Side-chain replacements in a minibinder for a DUF6017 protein

The target, a DUF6017 domain-containing protein from Bacillota, has the sequence: MDDPMRIIKQYENYLREKLSIDILIQSNPYEVGRINEIFDLMVDVLCSTAKTIRISGDDKPVDVVKAQFMKIDSGHMEYVLDCLKNQITDIRNVKQYLLATIYNAPLTIDHYYTAKVSYDMAHWKETV

The starting design, a helical minibinder of 77 residues, has the sequence: SRAELVAEYERLLRELAEITEELEALEDPDASELIERLDDIAERAYEAMRASGEGYRELYRLMRKAKRVRAEAKRRQ

Backbone model:
Amino acid sequence: MDDPMRIIKQYENYLREKLSIDILIQSNPYEVGRINEIFDLMVDVLCSTAKTIRISGDDKPVDVVKAQFMKIDSGHMEYVLDCLKNQITDIRNVKQYLLATIYNAPLTIDHYYTAKVSYDMAHWKETV
Amino acid sequence: SRAELVAEYERLLRELAEITEELEALEDPDASELIERLDDIAERAYEAMRASGEGYRELYRLMRKAKRVRAEAKRRQ
């Protein structure tokens, strides 16, 4: 039987490099605690032995959730951080919010940034 | 072709970054020509992004910096 701590360490090493965690922290020095929370949550999901993980009230097969989490890169991490900044006060369960946001990030990130770029272009010449 | 659209978009992203840095480093209080070029490049980069379907996040980052640098240059005039 493989050592569970060795498997967790392997996923941590993989994710730390894949997500460029050190660079992400350097670029977002006031978000270190949140970056680590997201990182730890992703490790927990990838190492999970459960059959399902509950996302937005729906029990999803763990392998489907893992496949979505494997699509996450450092750009998605910055996107997730930005989503959290825009949530003002009503997050009752941060873990469930993060799970859903990470899970959906491969599907939602382009729309999110397209909307932001379109807004900025429409307001390009406005002085701030 | 799609490859040509992507190449044009990538070129415009580099131009946007370069003109933004040039404007940021400008010591001349008259920045009007650089601001006009920056505005043209930003609009062309936006249209190229829409045509190619690529790089929404990178354009967003560059436009935020360009807009800030543009505003600073306008204040110095």

The site is a target helix bearing Asp110, Tyr113, Val117, Asp120 and Met121, followed by a loop with Trp124 and Lys125. Gly75 and Glu78 lie on a neighbouring target helix. The binder covers the site with its second and third helices. All structures and binding effects described here are presumably reasonable computational estimates, and none has been measured.

The first mutant changes Tyr56 to Pro in the binder's third helix, where the tyrosine lies against target Asp110, Tyr113 and Thr114. After this replacement, the predicted affinity is higher. Proline keeps the same partners, and binder Glu43 now reaches target Met121. A compact, rigid ring may seat more easily here and suit the start of a helix. This mutant becomes the working design.

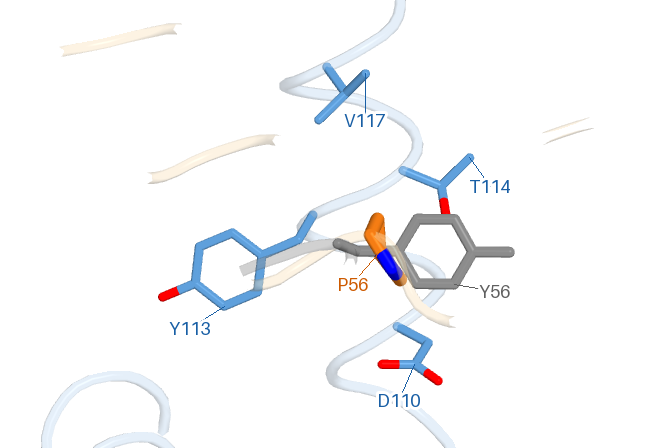
Tyr56 to Pro beside target Asp110, Tyr113 and Thr114, with the old side chain gray, the new one orange and target residues blue. Only one of the repeated predictions is pictured each time, with dashes for its possible hydrogen bonds; some don't hold up in repeat predictions, and the text doesn't count them.

The next mutant combines Tyr46 to Leu with Met63 to Phe. Tyr46, in the second helix, covers target Val117 and Met121 and hydrogen-bonds to Ser118, while Met63 touches target Val117, Asp120, Met121 and Trp124. No effect on affinity is expected. Leucine gives up target Ser118, which binder Arg50 takes over, and binder Lys67 pairs with target Asp120. Gains and losses may cancel, and neither replacement is kept.

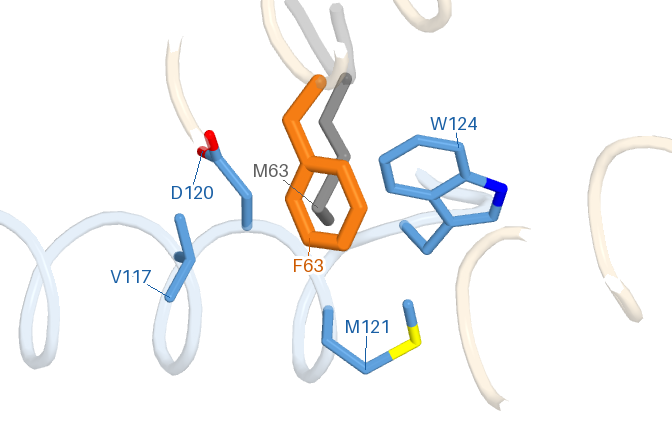
Met63 to Phe among target Val117, Asp120, Met121 and Trp124.

Leu59 to Tyr is paired with Lys67 to Tyr. The leucine touches target Val117, and the lysine rests on target Trp124 and hydrogen-bonds to the His123 backbone. With these tyrosines in place, modelled binding is far weaker than for the working design. Tyr59 reaches target Met121, but the backbone hydrogen bond disappears, as does the salt bridge from binder Arg64 to target Asp120. Either bulky ring could be disturbing the fit.

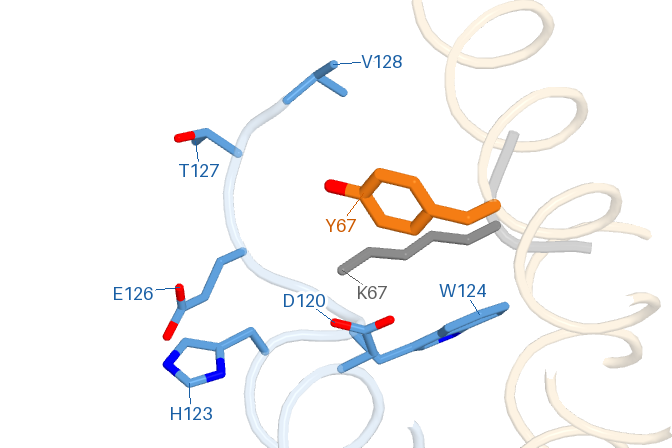
Lys67 to Tyr near target Asp120, His123 and Trp124.

Ala42 to Trp enlarges a second-helix residue that sits against target Trp124. Were the binder to take on this replacement, the predicted result would be a large loss of binding. The new ring also reaches target Asp120 and Met121, but binder Met49 and Leu59 leave target Val117. It probably acts as a wedge, making local contacts while prying the neighbouring surfaces apart.

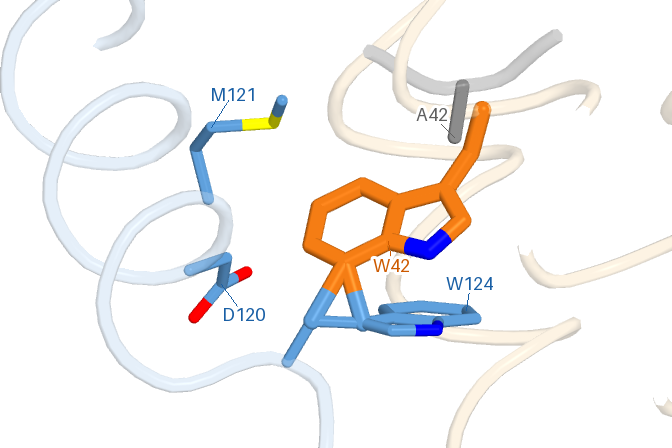
Ala42 to Trp beside target Asp120, Met121 and Trp124.

Arg57 to Glu reverses a charge in the third helix. In the working design, this arginine forms a salt bridge with target Asp73 and touches Ile109 and Tyr113. Once the replacement is made, the computed interaction is essentially preserved. Glutamate retains only the contact with target Tyr113, which suggests that the salt bridge contributes little. Arg57 stays.

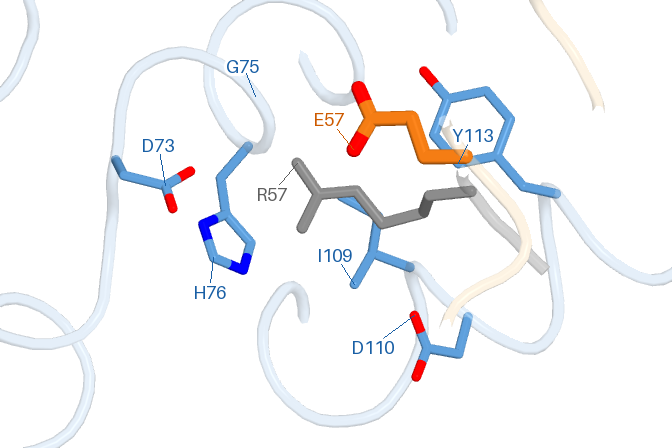
Arg57 to Glu near target Asp73, Ile109 and Tyr113.

Tyr46 to Phe removes the hydroxyl that bonds to target Ser118, and Arg57 to His, in the same mutant, removes the partner of target Asp73. After both replacements, the predicted affinity is higher. Phe46 still covers target Val117, Ser118 and Met121, while His57 touches target Gly75 and hydrogen-bonds to Tyr113. A short polar ring may fit this spot well, although this mutant alone cannot divide the credit. Both replacements enter the working design.

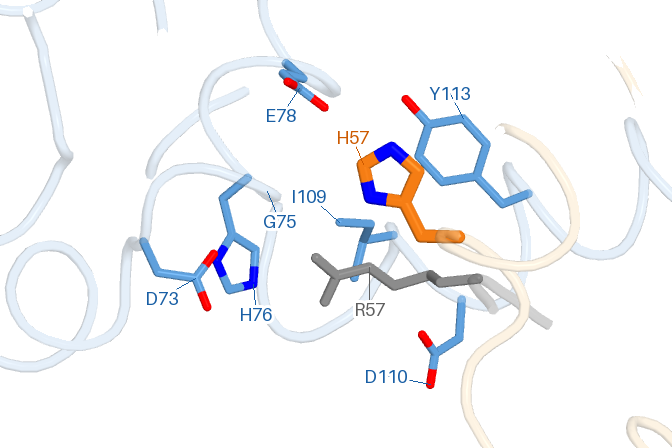
Arg57 to His near target Asp73, Gly75 and Tyr113.

Ala42 to Asp comes with Arg64 to Trp. The alanine contacts target Trp124, whereas the arginine now only grazes target Asp120. The expected effect on affinity is severely detrimental. The complex cannot be modelled with confidence, so no new contacts can be assigned. Burying a carboxylate against tryptophan is a plausible cause, but the added bulk at position 64 could also be responsible.

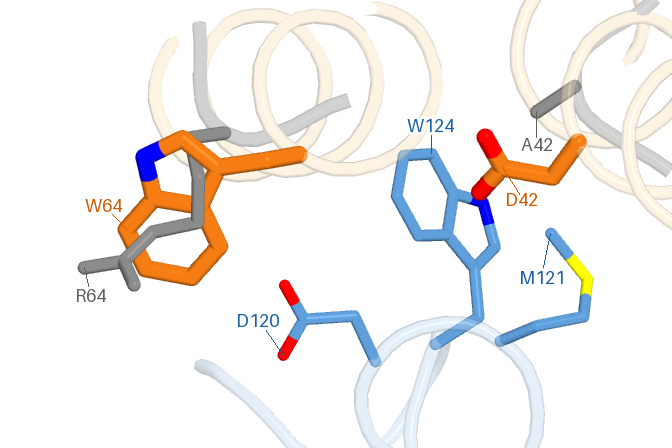
Ala42 to Asp and Arg64 to Trp, laid onto the earlier design's pose, with target Asp120, Met121 and Trp124.

Met63 to Phe returns, now with Lys65 to Ala. The methionine spans the target surface from Val117 to Trp124, and the lysine has no lasting partner. With this pair in place, predicted binding is about the same as for the working design. Phenylalanine keeps the methionine's contacts. Binder Lys67 trades the target His123 backbone for Asp120, and His57 gains a hydrogen bond to target Glu78, but Leu38 leaves target Trp124. The exchange appears even, and the mutant is set aside.

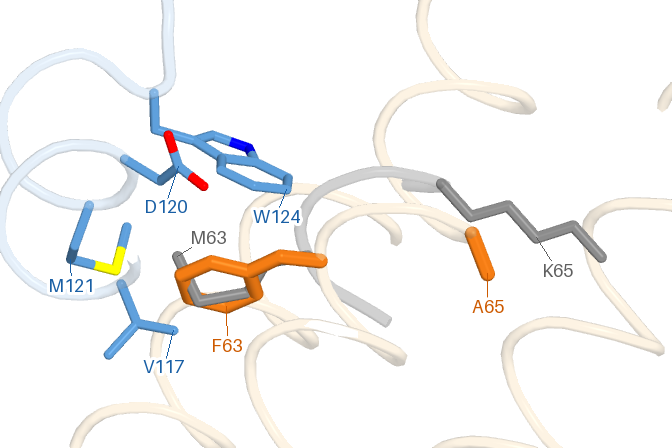
The mutant with Met63 to Phe and Lys65 to Ala, shown with target Val117, Asp120, Met121 and Trp124.

Gly55 to Gln alters the loop before the third helix, which just brushes target Asp110. It is joined by Ala71 to Ile, at a position without regular target contact. Were the binder to adopt both, binding would be expected to fall sharply. Neither new side chain engages the target, yet binder Pro56 loses target Thr114 and His57 loses its hydrogen bond to target Tyr113. The effect seems indirect, perhaps because the turn needs glycine's flexibility.

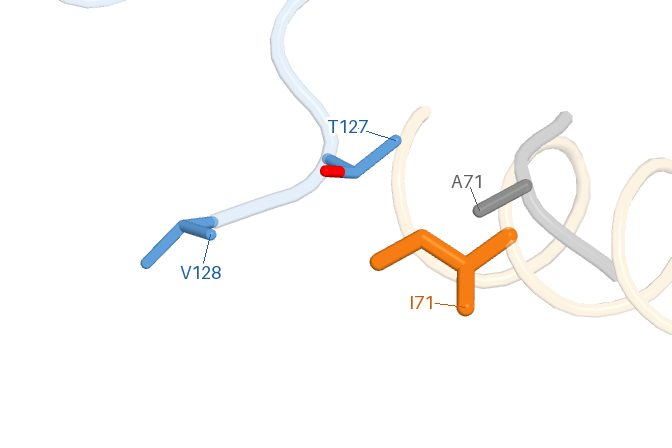
Ala71 to Ile near target Thr127 and Val128.

Leu38 to Phe enlarges a neighbour of target Trp124, while Phe46 to Tyr restores the hydroxyl over target Val117, Ser118 and Met121. Once these replacements are made, the modelled interaction is badly undermined. Phe38 still meets the tryptophan and Tyr46 regains its hydrogen bond to target Ser118, so the contacts offer little explanation. Crowding at position 38 is possible but unproven.

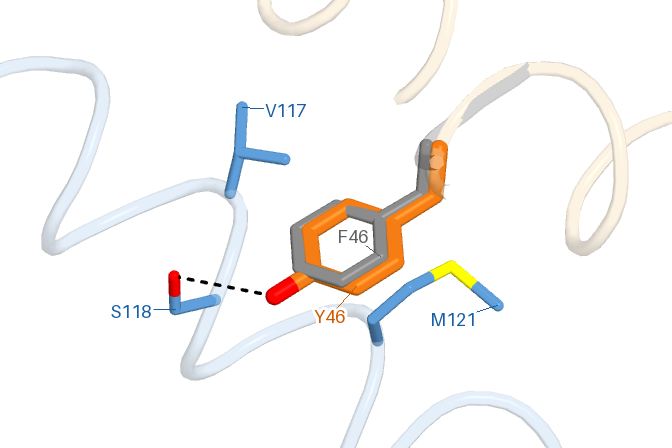
Phe46 to Tyr beside target Val117, Ser118 and Met121.

His57 to Arg, made alone, removes the ring that touches target Gly75 and hydrogen-bonds to Tyr113. After this reversion, the predicted affinity is lower. Arginine recovers target Asp73 and Ile109, apparently without making up the loss. Histidine therefore has value of its own, probably through its close polar contact with the tyrosine, and it is retained.

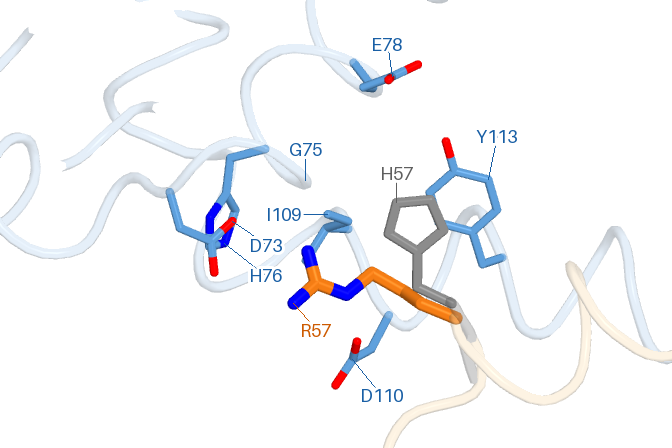
His57 to Arg near target Asp73, Gly75, Ile109 and Tyr113.

Ser52 to Ala, at a second-helix position with no stable target contact, is combined with Met63 to Phe, over target Val117, Asp120, Met121 and Trp124. The computed effect on affinity is beneficial. Phe63 keeps these partners, and binder Lys67 again exchanges the target His123 backbone for a salt bridge with Asp120. Because the earlier Phe63 mutants show no gain, the ring cannot simply take the credit. Alanine may help by stabilizing the helix. The pair joins the working design.

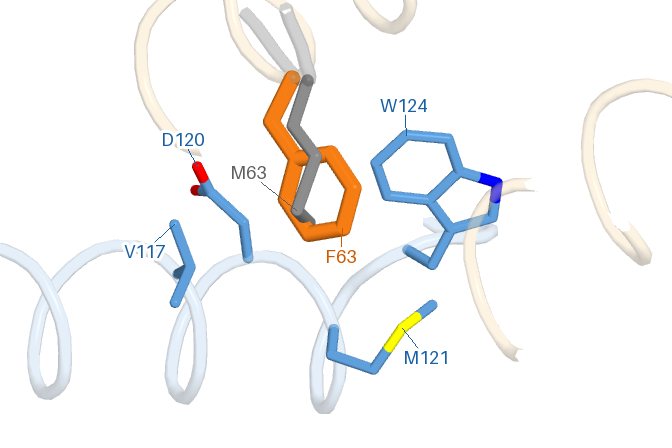
Met63 to Phe against target Val117, Asp120, Met121 and Trp124.

His57 to Phe and Arg61 to Phe replace, respectively, the hydrogen-bond partner of target Tyr113 and the salt-bridge partner of target Glu78. With both in place, predicted binding is much weaker than for the working design. The rings spread over target Gly75 and Tyr113, but both polar links vanish, and binder Pro56 withdraws from target Asp110 and Tyr113. Hydrophobic contact seems a poor substitute along this polar edge.

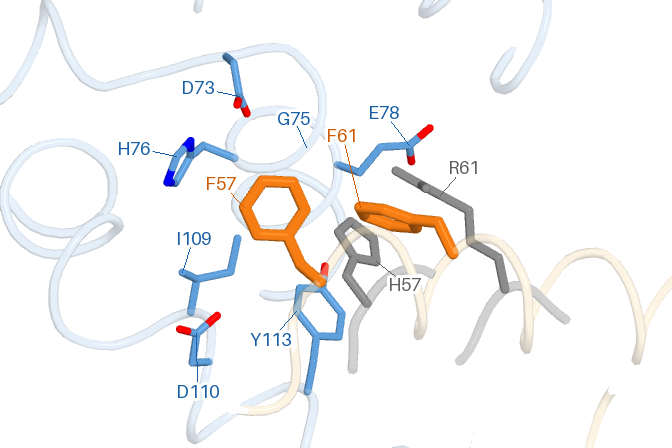
His57 to Phe and Arg61 to Phe near target Gly75, Glu78 and Tyr113.

Arg61 to Lys shortens the partner of target Glu78, and the accompanying Arg70 to Ser trims a side chain resting on target Lys125. Were the binder to carry both, a large loss of binding would be expected. Lysine keeps the salt bridge, while serine makes no consistent contact. The lost grip on the target loop may be the cause, although lysine could also be an inadequate stand-in for arginine.

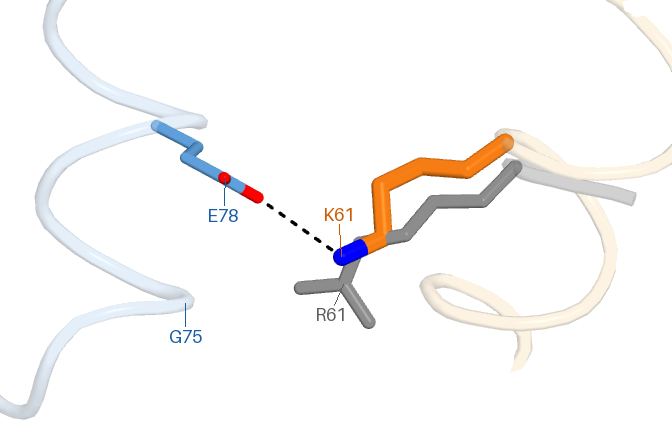
Arg61 to Lys near target Gly75 and Glu78.

Arg61 to Phe is then made alone, removing the charge opposite target Glu78. Once it is made, the predicted interaction is greatly weakened. The ring only skims target Tyr113, and binder His57 loses its hydrogen bond to that residue. Arg61 thus matters in itself, probably by pairing with the glutamate and holding its neighbour in position.

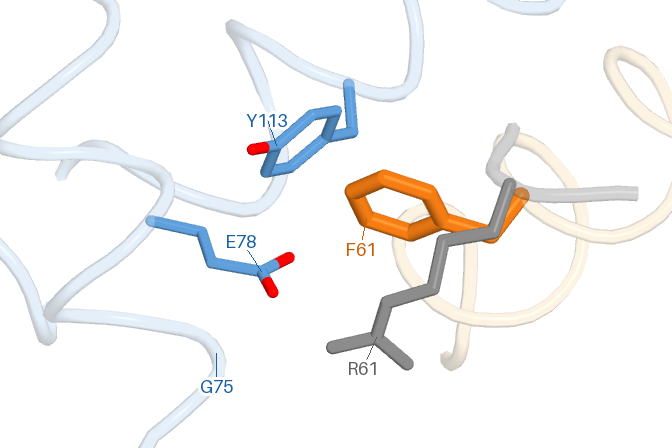
Arg61 to Phe near target Gly75, Glu78 and Tyr113.

Phe46 to Asp places a charge over target Val117, Ser118 and Met121, while Tyr60 to Trp enlarges the ring on target Tyr113, Lys116 and Val117. After these replacements, the computed affinity is far lower. Trp60 adds a hydrogen bond to target Asp120, but Asp46 touches only target Met121, and binder Pro56 loses target Asp110 and Tyr113. Losing the hydrophobic cover at position 46 is a likely cause, though the tryptophan may contribute.

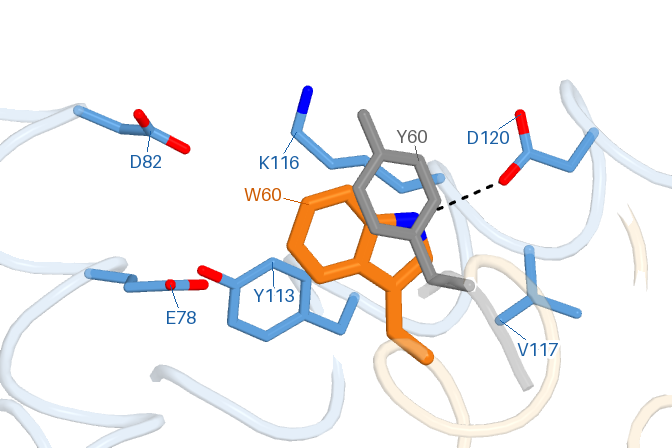
Tyr60 to Trp beside target Tyr113, Lys116, Val117 and Asp120.

The best design carries Tyr46 to Phe, Ser52 to Ala, Tyr56 to Pro, Arg57 to His and Met63 to Phe. Its interface is modelled confidently, and it is predicted to bind far better than the starting design. Its sequence is: SRAELVAEYERLLRELAEITEELEALEDPDASELIERLDDIAERAFEAMRAAGEGPHELYRLFRKAKRVRAEAKRRQ

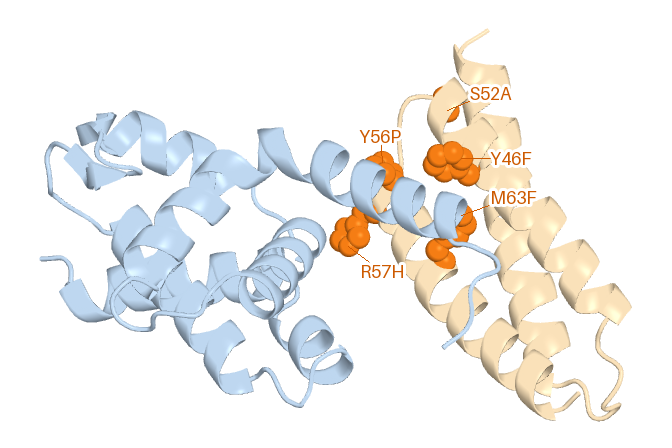
The final complex, with the target pale blue, the binder pale orange and side chains that differ from the start as orange spheres.

For this target, the predictions favor a hydrophobic centre with polar edges. Binder Phe46, Leu59, Tyr60 and Phe63 surround target Val117, with the phenylalanines also covering Met121, and methionine is a reasonable alternative at position 63. Target Trp124 is best met by a small residue at binder position 42, supported by Leu38, Asp39 and Ala66. Near target Tyr113, the best-supported choices are a compact proline at 56, a hydrogen-bonding histidine at 57 and an arginine at 61 facing target Glu78. Binder Lys67 pairs with target Asp120, and Arg70 rests on target Lys125.

The predictions argue most directly against bulk at position 42 and a hydrophobic ring at 61. Evidence from paired replacements also cautions against acidic residues at 42 and 46, larger rings at 38, 59, 60, 64 and 67, and giving up Gly55 or Arg70. Extra contacts appear to be worth little when they displace the packing or polar links already in place.